Q: Here are the two sequences. The target is a response regulator transcription factor from Chloroflexota, possibly only one domain of it.
Target: MQKAVFIGADPQVAEIVRLGICLRWPDVTPLIATTGTGGLELVKEEKPDLVLLKPDFPDKSLTEVVRELREFSDVPLVVLNHQSNDLEHVTALEAGADEYIQLPCELSELTFKVWSLMRRTGSRKSGKAAEPLTKGELKVDPSTHEVTLGDRKLSLTPAEFQLTYLLVKNSGAVVPRAEIEKELSKAGLAATGSVKQHIMRLRQKFQDDAKYPMWFANVPGVGYRFIGGQASGRGWSNGFAPMNSKRKAA
The binder is a 70-residue miniprotein, and this is the starting design.
Start: SYRERKLIRIVRENGGDIDALGEGIAKADVSPRLKLKLILFAPTAYDEGMPLSEIARQLIEIIRDWFASQ

In silico complex, binder last:
Amino acid sequence: MQKAVFIGADPQVAEIVRLGICLRWPDVTPLIATTGTGGLELVKEEKPDLVLLKPDFPDKSLTEVVRELREFSDVPLVVLNHQSNDLEHVTALEAGADEYIQLPCELSELTFKVWSLMRRTGSRKSGKAAEPLTKGELKVDPSTHEVTLGDRKLSLTPAEFQLTYLLVKNSGAVVPRAEIEKELSKAGLAATGSVKQHIMRLRQKFQDDAKYPMWFANVPGVGYRFIGGQASGRGWSNGFAPMNSKRKAA
Amino acid sequence: SYRERKLIRIVRENGGDIDALGEGIAKADVSPRLKLKLILFAPTAYDEGMPLSEIARQLIEIIRDWFASQ
Repeated sequence: MQKAVFIGADPQVAEIVRLGICLRWPDVTPLIATTGTGGLELVKEEKPDLVLLKPDFPDKSLTEVVRELREFSDVPLVVLNHQSNDLEHVTALEAGADEYIQLPCELSELTFKVWSLMRRTGSRKSGKAAEPLTKGELKVDPSTHEVTLGDRKLSLTPAEFQLTYLLVKNSGAVVPRAEIEKELSKAGLAATGSVKQHIMRLRQKFQDDAKYPMWFANVPGVGYRFIGGQASGRGWSNGFAPMNSKRKAA
Repeated sequence: SYRERKLIRIVRENGGDIDALGEGIAKADVSPRLKLKLILFAPTAYDEGMPLSEIARQLIEIIRDWFASQ
């Protein structure tokens, strides 16, 4: 998520909303409008990833703002209000809101409901949107954290997934051990084991062999490399073993 | 405590669906600070690829540590 727009005239609600969004997405740009008209213009101009609306502005009704917004945008829309009646809740959703939050609310409810909505609409934390990777029969999906090899689903831990994604993203290139450690540390996974342990578990799950790897090659003193994918008809002239097979006798 | 045990049960019963899990935590009758701690952890871990079973297990550990500290 890169931009969020709050439309509402109450500065106390605006601050709670800002806190809830910024706690979850610290890199977000929070924008505010205190009128319905100003809010609609701000959404047209900035094209935010999220709109939050408190219908306490002086110039338009809740229904007017939501309907006008939906004429030009499918942006995820959350309505917040103090009313605890089903009529306003239903009215907001029928007009085109995606979520309704009754105030007062705890910050945990706000942050979770917004996160859940953003996940369901396919929007992500801004910055590094991770793309699905496909290499032959291998599919690595960062959205679901699923890895499949042909018809087989591989059950990877978070550290194993991050390592797989990093190596497959850089397929054919050596990823230095220090870079792998840095990426695991950024994800809060540094305490889950060493890179070597994660590679061993990945080899087990991929049914790979450390001496004659088909998927993950060790480059001693440097790091690891993803070498797998489409092995049939590979560029090895007239050899029948993949190049990963070393000429060393065991 | 029974508040600790009730919250752990909510996590176990809803551990198969991240949305149900978060809604259950948000509605729990426990400290708002504890709920915020859980809700900052679980979605972040989910976005980073932690399996739901591991998220649930770590949430339970956080809950137990919280009530053990007070």
Which part of the target does it sit on?

A: Mostly helical surface: the target's Leu23 and Arg24, then a stretch from Glu106 to Phe112, then Trp115, Ser116 and Arg119. The site mixes greasy and aromatic residues with both charges. Binder helices 2 and 3 cover it. In helix 2, Ile18 packs against Trp115, Asp19 pairs with Arg119 and hydrogen-bonds to Ser116, and Ala26 rests on Glu109. In helix 3, Pro32 and Lys35 meet Glu106, Leu36 and Ile39 cover Leu107, Ser108 and Phe112, and Pro43, Tyr46 and Asp47 gather around Trp115. All of this, structures and binding effects alike, is predicted from computed models, not measured.

Q: First mutant: R3K, in the binder's helix 1. Is the swap tolerated without loss of affinity?

A: Yes, tolerated, with predicted affinity about unchanged, so the working design stays as it is. Neither Arg3 nor Lys3 has a steady contact with the target, though the modelled pose shifts. The swap also keeps the positive charge, so little chemistry changes.

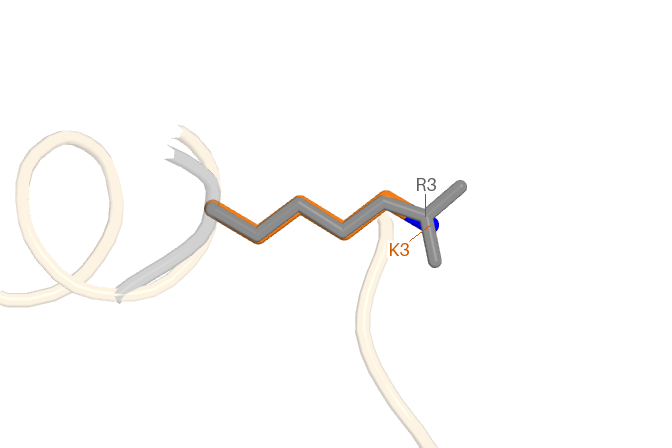
Close-up of R3K, old side chain gray and new one orange; no target residue, which would be blue, is close enough to be drawn. Each close-up shows one of several predicted models, with close polar atoms joined by dashes; only those that persist from model to model count as bonds in the text.

Q: Next, P32T, in helix 3. Would you be able to tell me whether it damages the interface between this binder and the target?

A: Yes, binding likely suffers, and the swap is dropped. Pro32 packs against the target's Glu106, while Thr32 hardly reaches it. The lost contact is a plausible reason for the predicted drop.

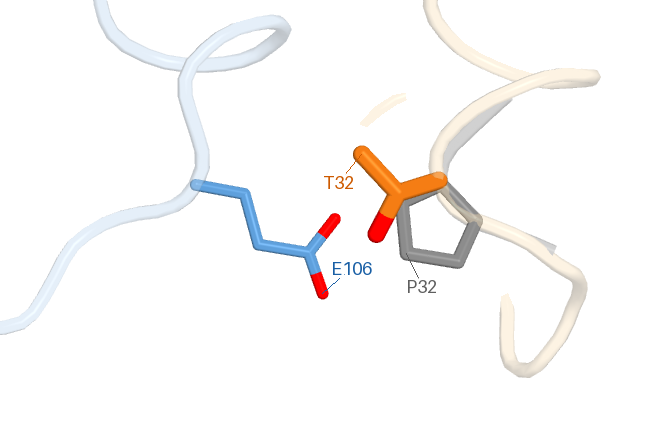
Close-up of P32T beside the target's Glu106.

Q: Quick sanity check on P51D, in a binder loop: gain, loss, or wash?

A: A wash, by prediction; the working design keeps Pro51. The pose moves somewhat, but neither side chain holds a steady contact with the target. Even a new negative charge seems to matter little this far from the site.

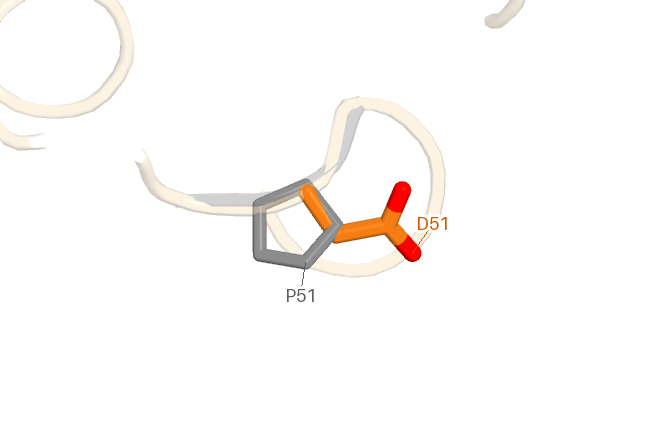
Close-up of P51D, with no target residue near enough to be drawn.

Q: Now G22F, in helix 2. Would it make the binder better?

A: Probably not; it looks far worse, and Gly22 stays. Gly22 only grazes the target's Phe112. Phe22 packs on both Phe112 and Trp115, yet Ala26 loses its contact with Glu109. The likely problem is bulk: a large ring where there was no side chain may push its neighbours off the surface.

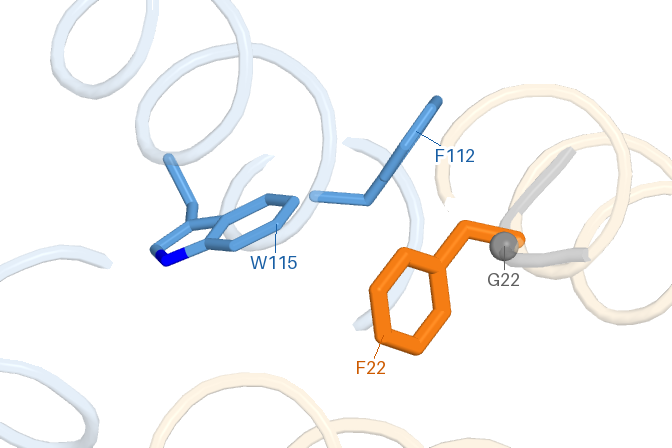
Close-up of G22F with the target's Phe112 and Trp115.

Q: Then P43Y, in helix 3. Is this swap tolerated without loss of affinity?

A: No, affinity is predicted to be lost, by a wide margin, so Pro43 remains. Tyr43 keeps the contact with the target's Trp115 and adds Phe112, and the binder's Glu23 also comes to pack on Phe112. But the pose shifts, Ala26 leaves Glu109 and Ile39 leaves Ser108. The ring's size probably costs more in displaced contacts than it earns.

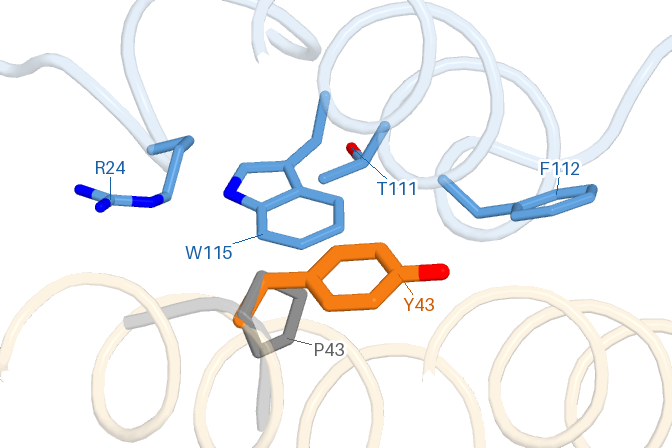
Close-up of P43Y with the target's Arg24, Thr111, Phe112 and Trp115.

Q: What about L36Y, also in helix 3? Would you be able to tell me whether it damages the interface?

A: Yes, binding likely suffers, and badly; Leu36 is kept. Leu36 packs on the target's Leu107 and Ser108. Tyr36 holds Leu107 but trades Ser108 for Leu23. The pose shifts, Ile39 picks up Thr111, and Pro32 loses Glu106. Tyrosine is bulkier and more polar than leucine, which may be why it fits this spot poorly.

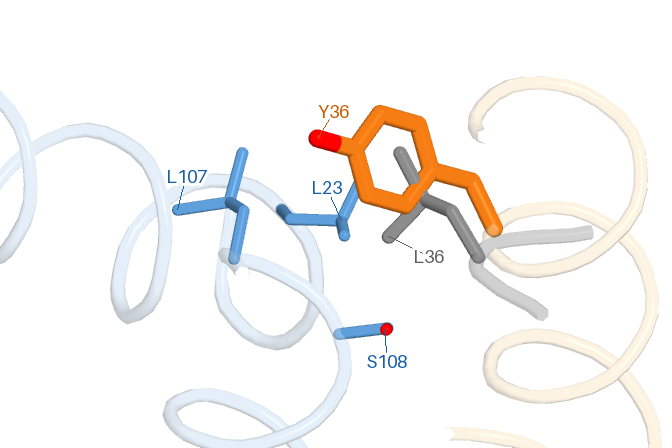
Close-up of L36Y with the target's Leu23, Leu107 and Ser108.

Q: Quick sanity check on E48I, further along helix 3: gain, loss, or wash?

A: Loss, and a large one in the predictions; Glu48 stays. The contacts don't explain it: neither Glu48 nor Ile48 has a steady contact with the target, and no other contact is seen to change.

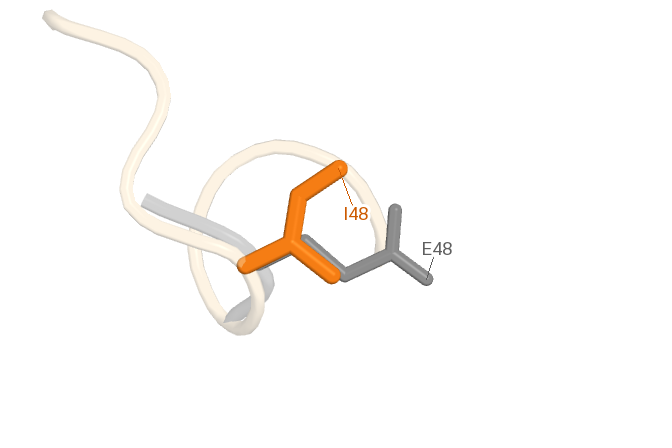
Close-up of E48I, with no target residue near enough to be drawn.

Q: Back to helix 2 for A26V. Would it make the binder better?

A: Probably, yes, so Val26 is carried forward into a new working design. Ala26 packs on the target's Glu109 alone; Val26 packs on Ser108, Glu109 and Phe112, and Ile39 gains a contact with Thr111. The likely reason is that a slightly larger nonpolar side chain covers more of the surface.

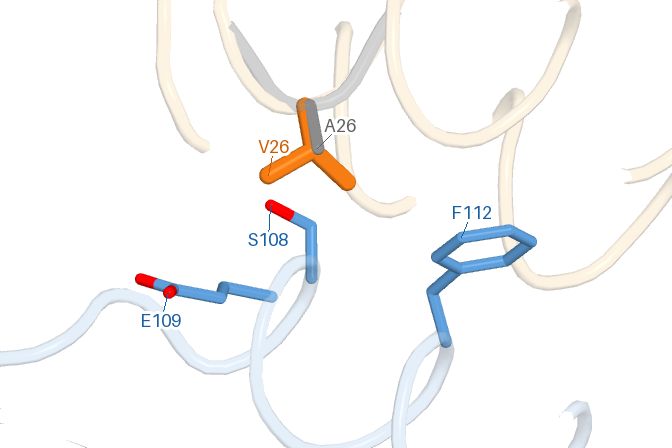
Close-up of A26V with the target's Ser108, Glu109 and Phe112.

Q: With Val26 in place, E23R, in helix 2. Is the swap tolerated without loss of affinity?

A: Yes, tolerated, with predicted affinity about the same; the working design keeps Glu23. Either residue barely meets the target's Phe112, even though the pose shifts. Reversing the charge seems to matter little where contact is this slight.

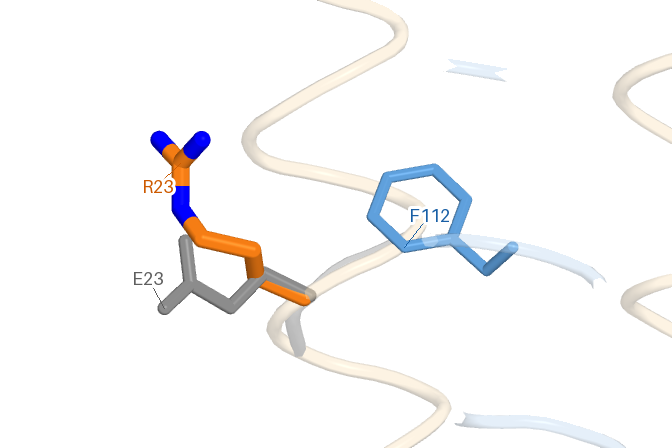
Close-up of E23R beside the target's Phe112.

Q: D47I, in helix 3. Would you be able to tell me whether it damages the interface?

A: Yes, binding likely suffers, and Asp47 is retained. In the working design, Asp47 forms a salt bridge with the target's Arg24 and both hydrogen-bonds to and packs on Trp115. Ile47 keeps only the packing. Thr44 gains a hydrogen bond to Arg24, but Ile39 loses Thr111. An uncharged side chain can't pair with arginine, which probably accounts for much of the drop.

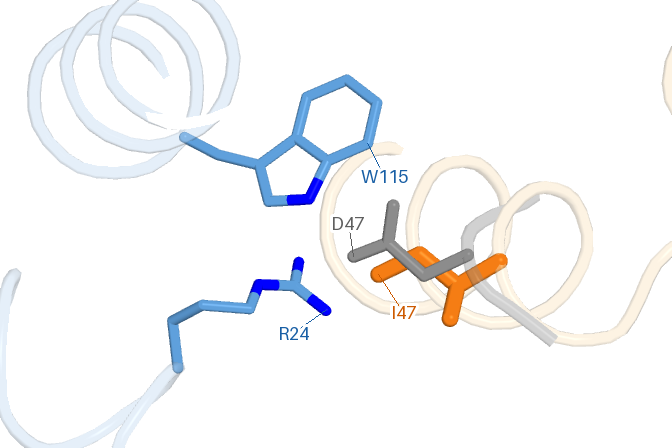
Close-up of D47I with the target's Arg24 and Trp115.

Q: Quick sanity check on G15A, in the loop before helix 2: gain, loss, or wash?

A: A wash, as far as the models can tell, so Gly15 stays. Neither residue has a steady contact with the target, and one added methyl group changes nothing visible at the interface.

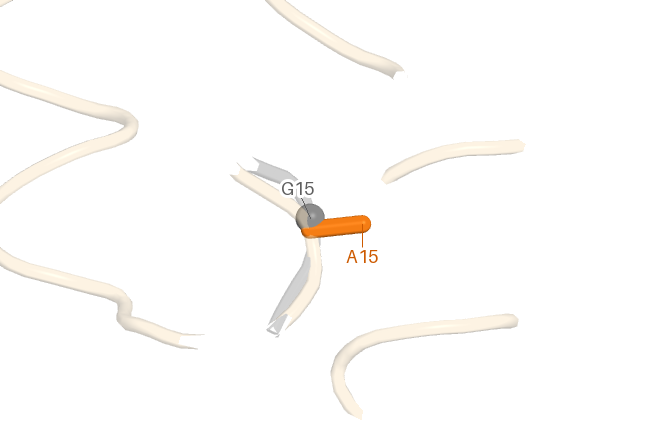
Close-up of G15A, with no target residue near enough to be drawn.

Q: D17G, in the same loop. Would it make the binder better?

A: Probably not; it looks about unchanged, and Asp17 is kept. Residue 17 has no steady target contact before or after. Glu23 does come to pack on the target's Phe112, but with no clear predicted benefit.

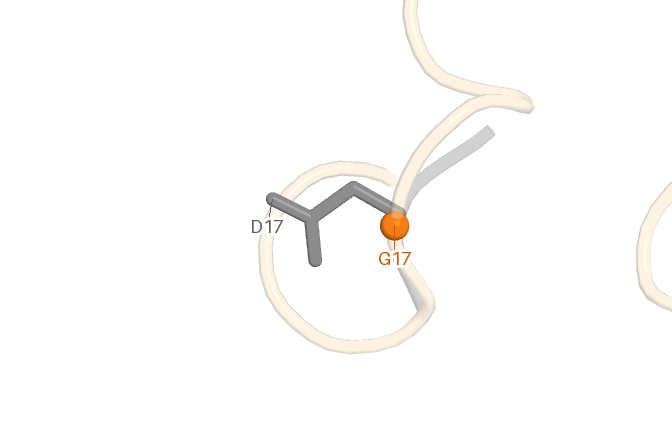
Close-up of D17G, with no target residue near enough to be drawn.

Q: D19S, at the start of helix 2. Is this one tolerated without loss of affinity?

A: Yes, tolerated, with affinity predicted to be much the same; the working design keeps Asp19. Asp19 has a salt bridge with the target's Arg119 and a hydrogen bond to Ser116. Ser19 is left with a hydrogen bond to Arg119, while Thr44 gains one to Arg24. Perhaps these polar contacts make up for the lost charge pair.

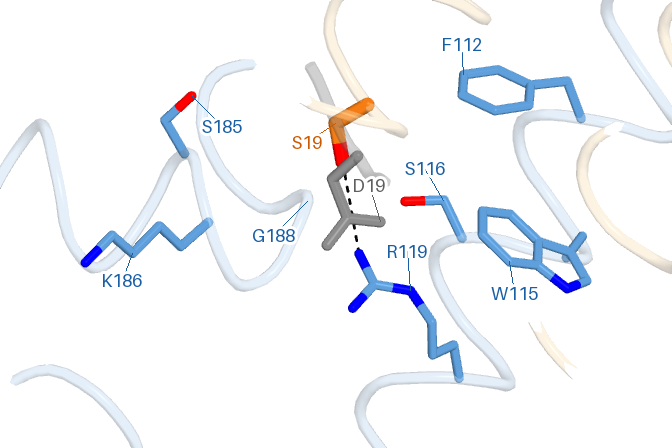
Close-up of D19S with nearby target residues, among them Trp115, Ser116 and Arg119.

Q: D17E, at the loop position seen a moment ago. Would you be able to tell me whether it damages the interface?

A: No, binding likely holds, at about the same level, so Asp17 remains. The longer Glu17 just brushes the target's Arg119. The charges are opposite, but so slight a contact probably adds little.

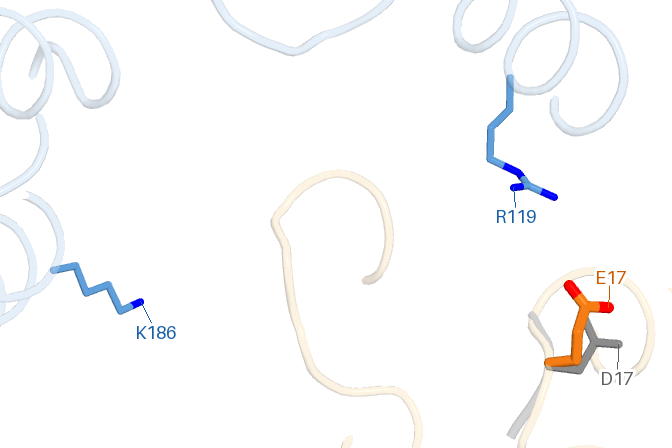
Close-up of D17E with the target's Arg119 and Lys186.

Q: Quick sanity check on P43T, in helix 3: gain, loss, or wash?

A: Gain, and a large one by prediction; Thr43 joins Val26 in the working design. Pro43 packs only on the target's Trp115. Thr43 keeps that contact, packs on Arg24 too, and hydrogen-bonds to Arg24 through both its side chain and its backbone. Thr44 adds another hydrogen bond to Arg24. The likely advantage is a compact side chain that can also hydrogen-bond, which proline's cannot.

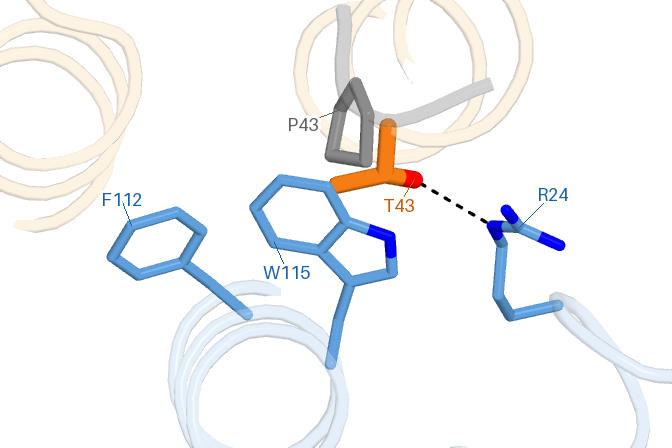
Close-up of P43T with the target's Arg24, Phe112 and Trp115.

Q: E23D, in helix 2, now alongside Thr43. Would it make the binder better?

A: Probably not; it looks about unchanged, so Glu23 stays. Glu23 now packs on the target's Phe112, and the shorter Asp23 only skims it. That contact seems to carry little weight.

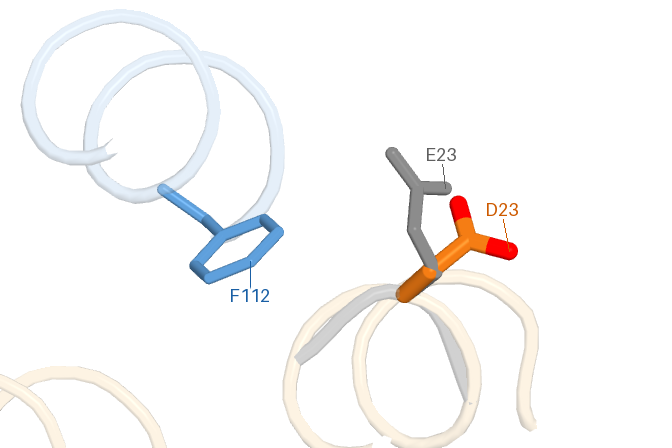
Close-up of E23D beside the target's Phe112.

Q: And G22Y, in helix 2. Is it tolerated without loss of affinity?

A: No, affinity is predicted to be lost, and Gly22 stays. Tyr22 packs on the target's Glu109 and Phe112, but the pose shifts, Asp19 loses its hydrogen bond to Ser116, and Val26 comes away from Ser108 and Glu109. As with Phe22, the bulk probably displaces better contacts.

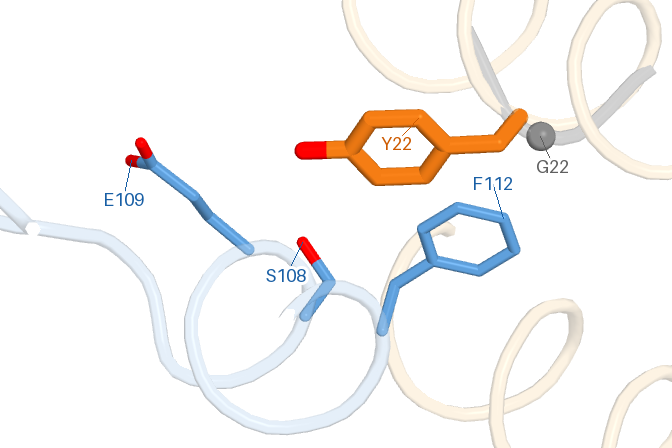
Close-up of G22Y with the target's Ser108, Glu109 and Phe112.

Q: So which design ends up best?

A: The one carrying A26V and P43T, predicted to bind far better than the start. Whether it really binds is unknown.
Final: SYRERKLIRIVRENGGDIDALGEGIVKADVSPRLKLKLILFATTAYDEGMPLSEIARQLIEIIRDWFASQ

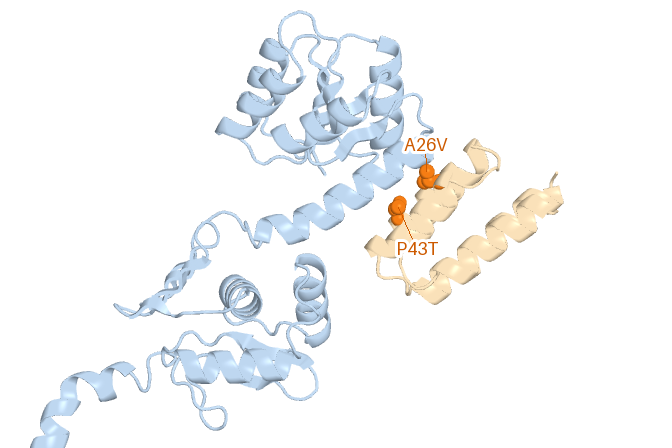
The whole final complex, target pale blue and binder pale orange, with the side chains that differ from the start as orange spheres.

Q: What does this target want from a binder, then?

A: The predictions favor two helices that cover the greasy patch and answer the charges around it. At 26, a small nonpolar side chain suits Ser108, Glu109 and Phe112, with valine ahead of alanine. At 43, compact, hydrogen-bonding threonine suits Arg24 and Trp115; proline ranks lower and tyrosine fares badly. Leucine at 36 and proline at 32 look better than the single replacement tried at each. Asp47 is worth keeping for Arg24 and Trp115, whereas at 19 serine does about as well as aspartate.

Ile18, Lys35, Ile39, Leu40, Tyr46 and Thr44 also touch the target in the final model, Lys35 through a salt bridge with Glu106, but no swap tests them. Position 23 accepts either charge, and the changes tried at 3, 15, 17 and 51 hardly matter.

What to avoid is bulk that displaces its neighbours: aromatic rings at 22 look harmful even though they gain contacts of their own. Leave Glu48 alone as well, though the contacts don't say why isoleucine does so poorly there.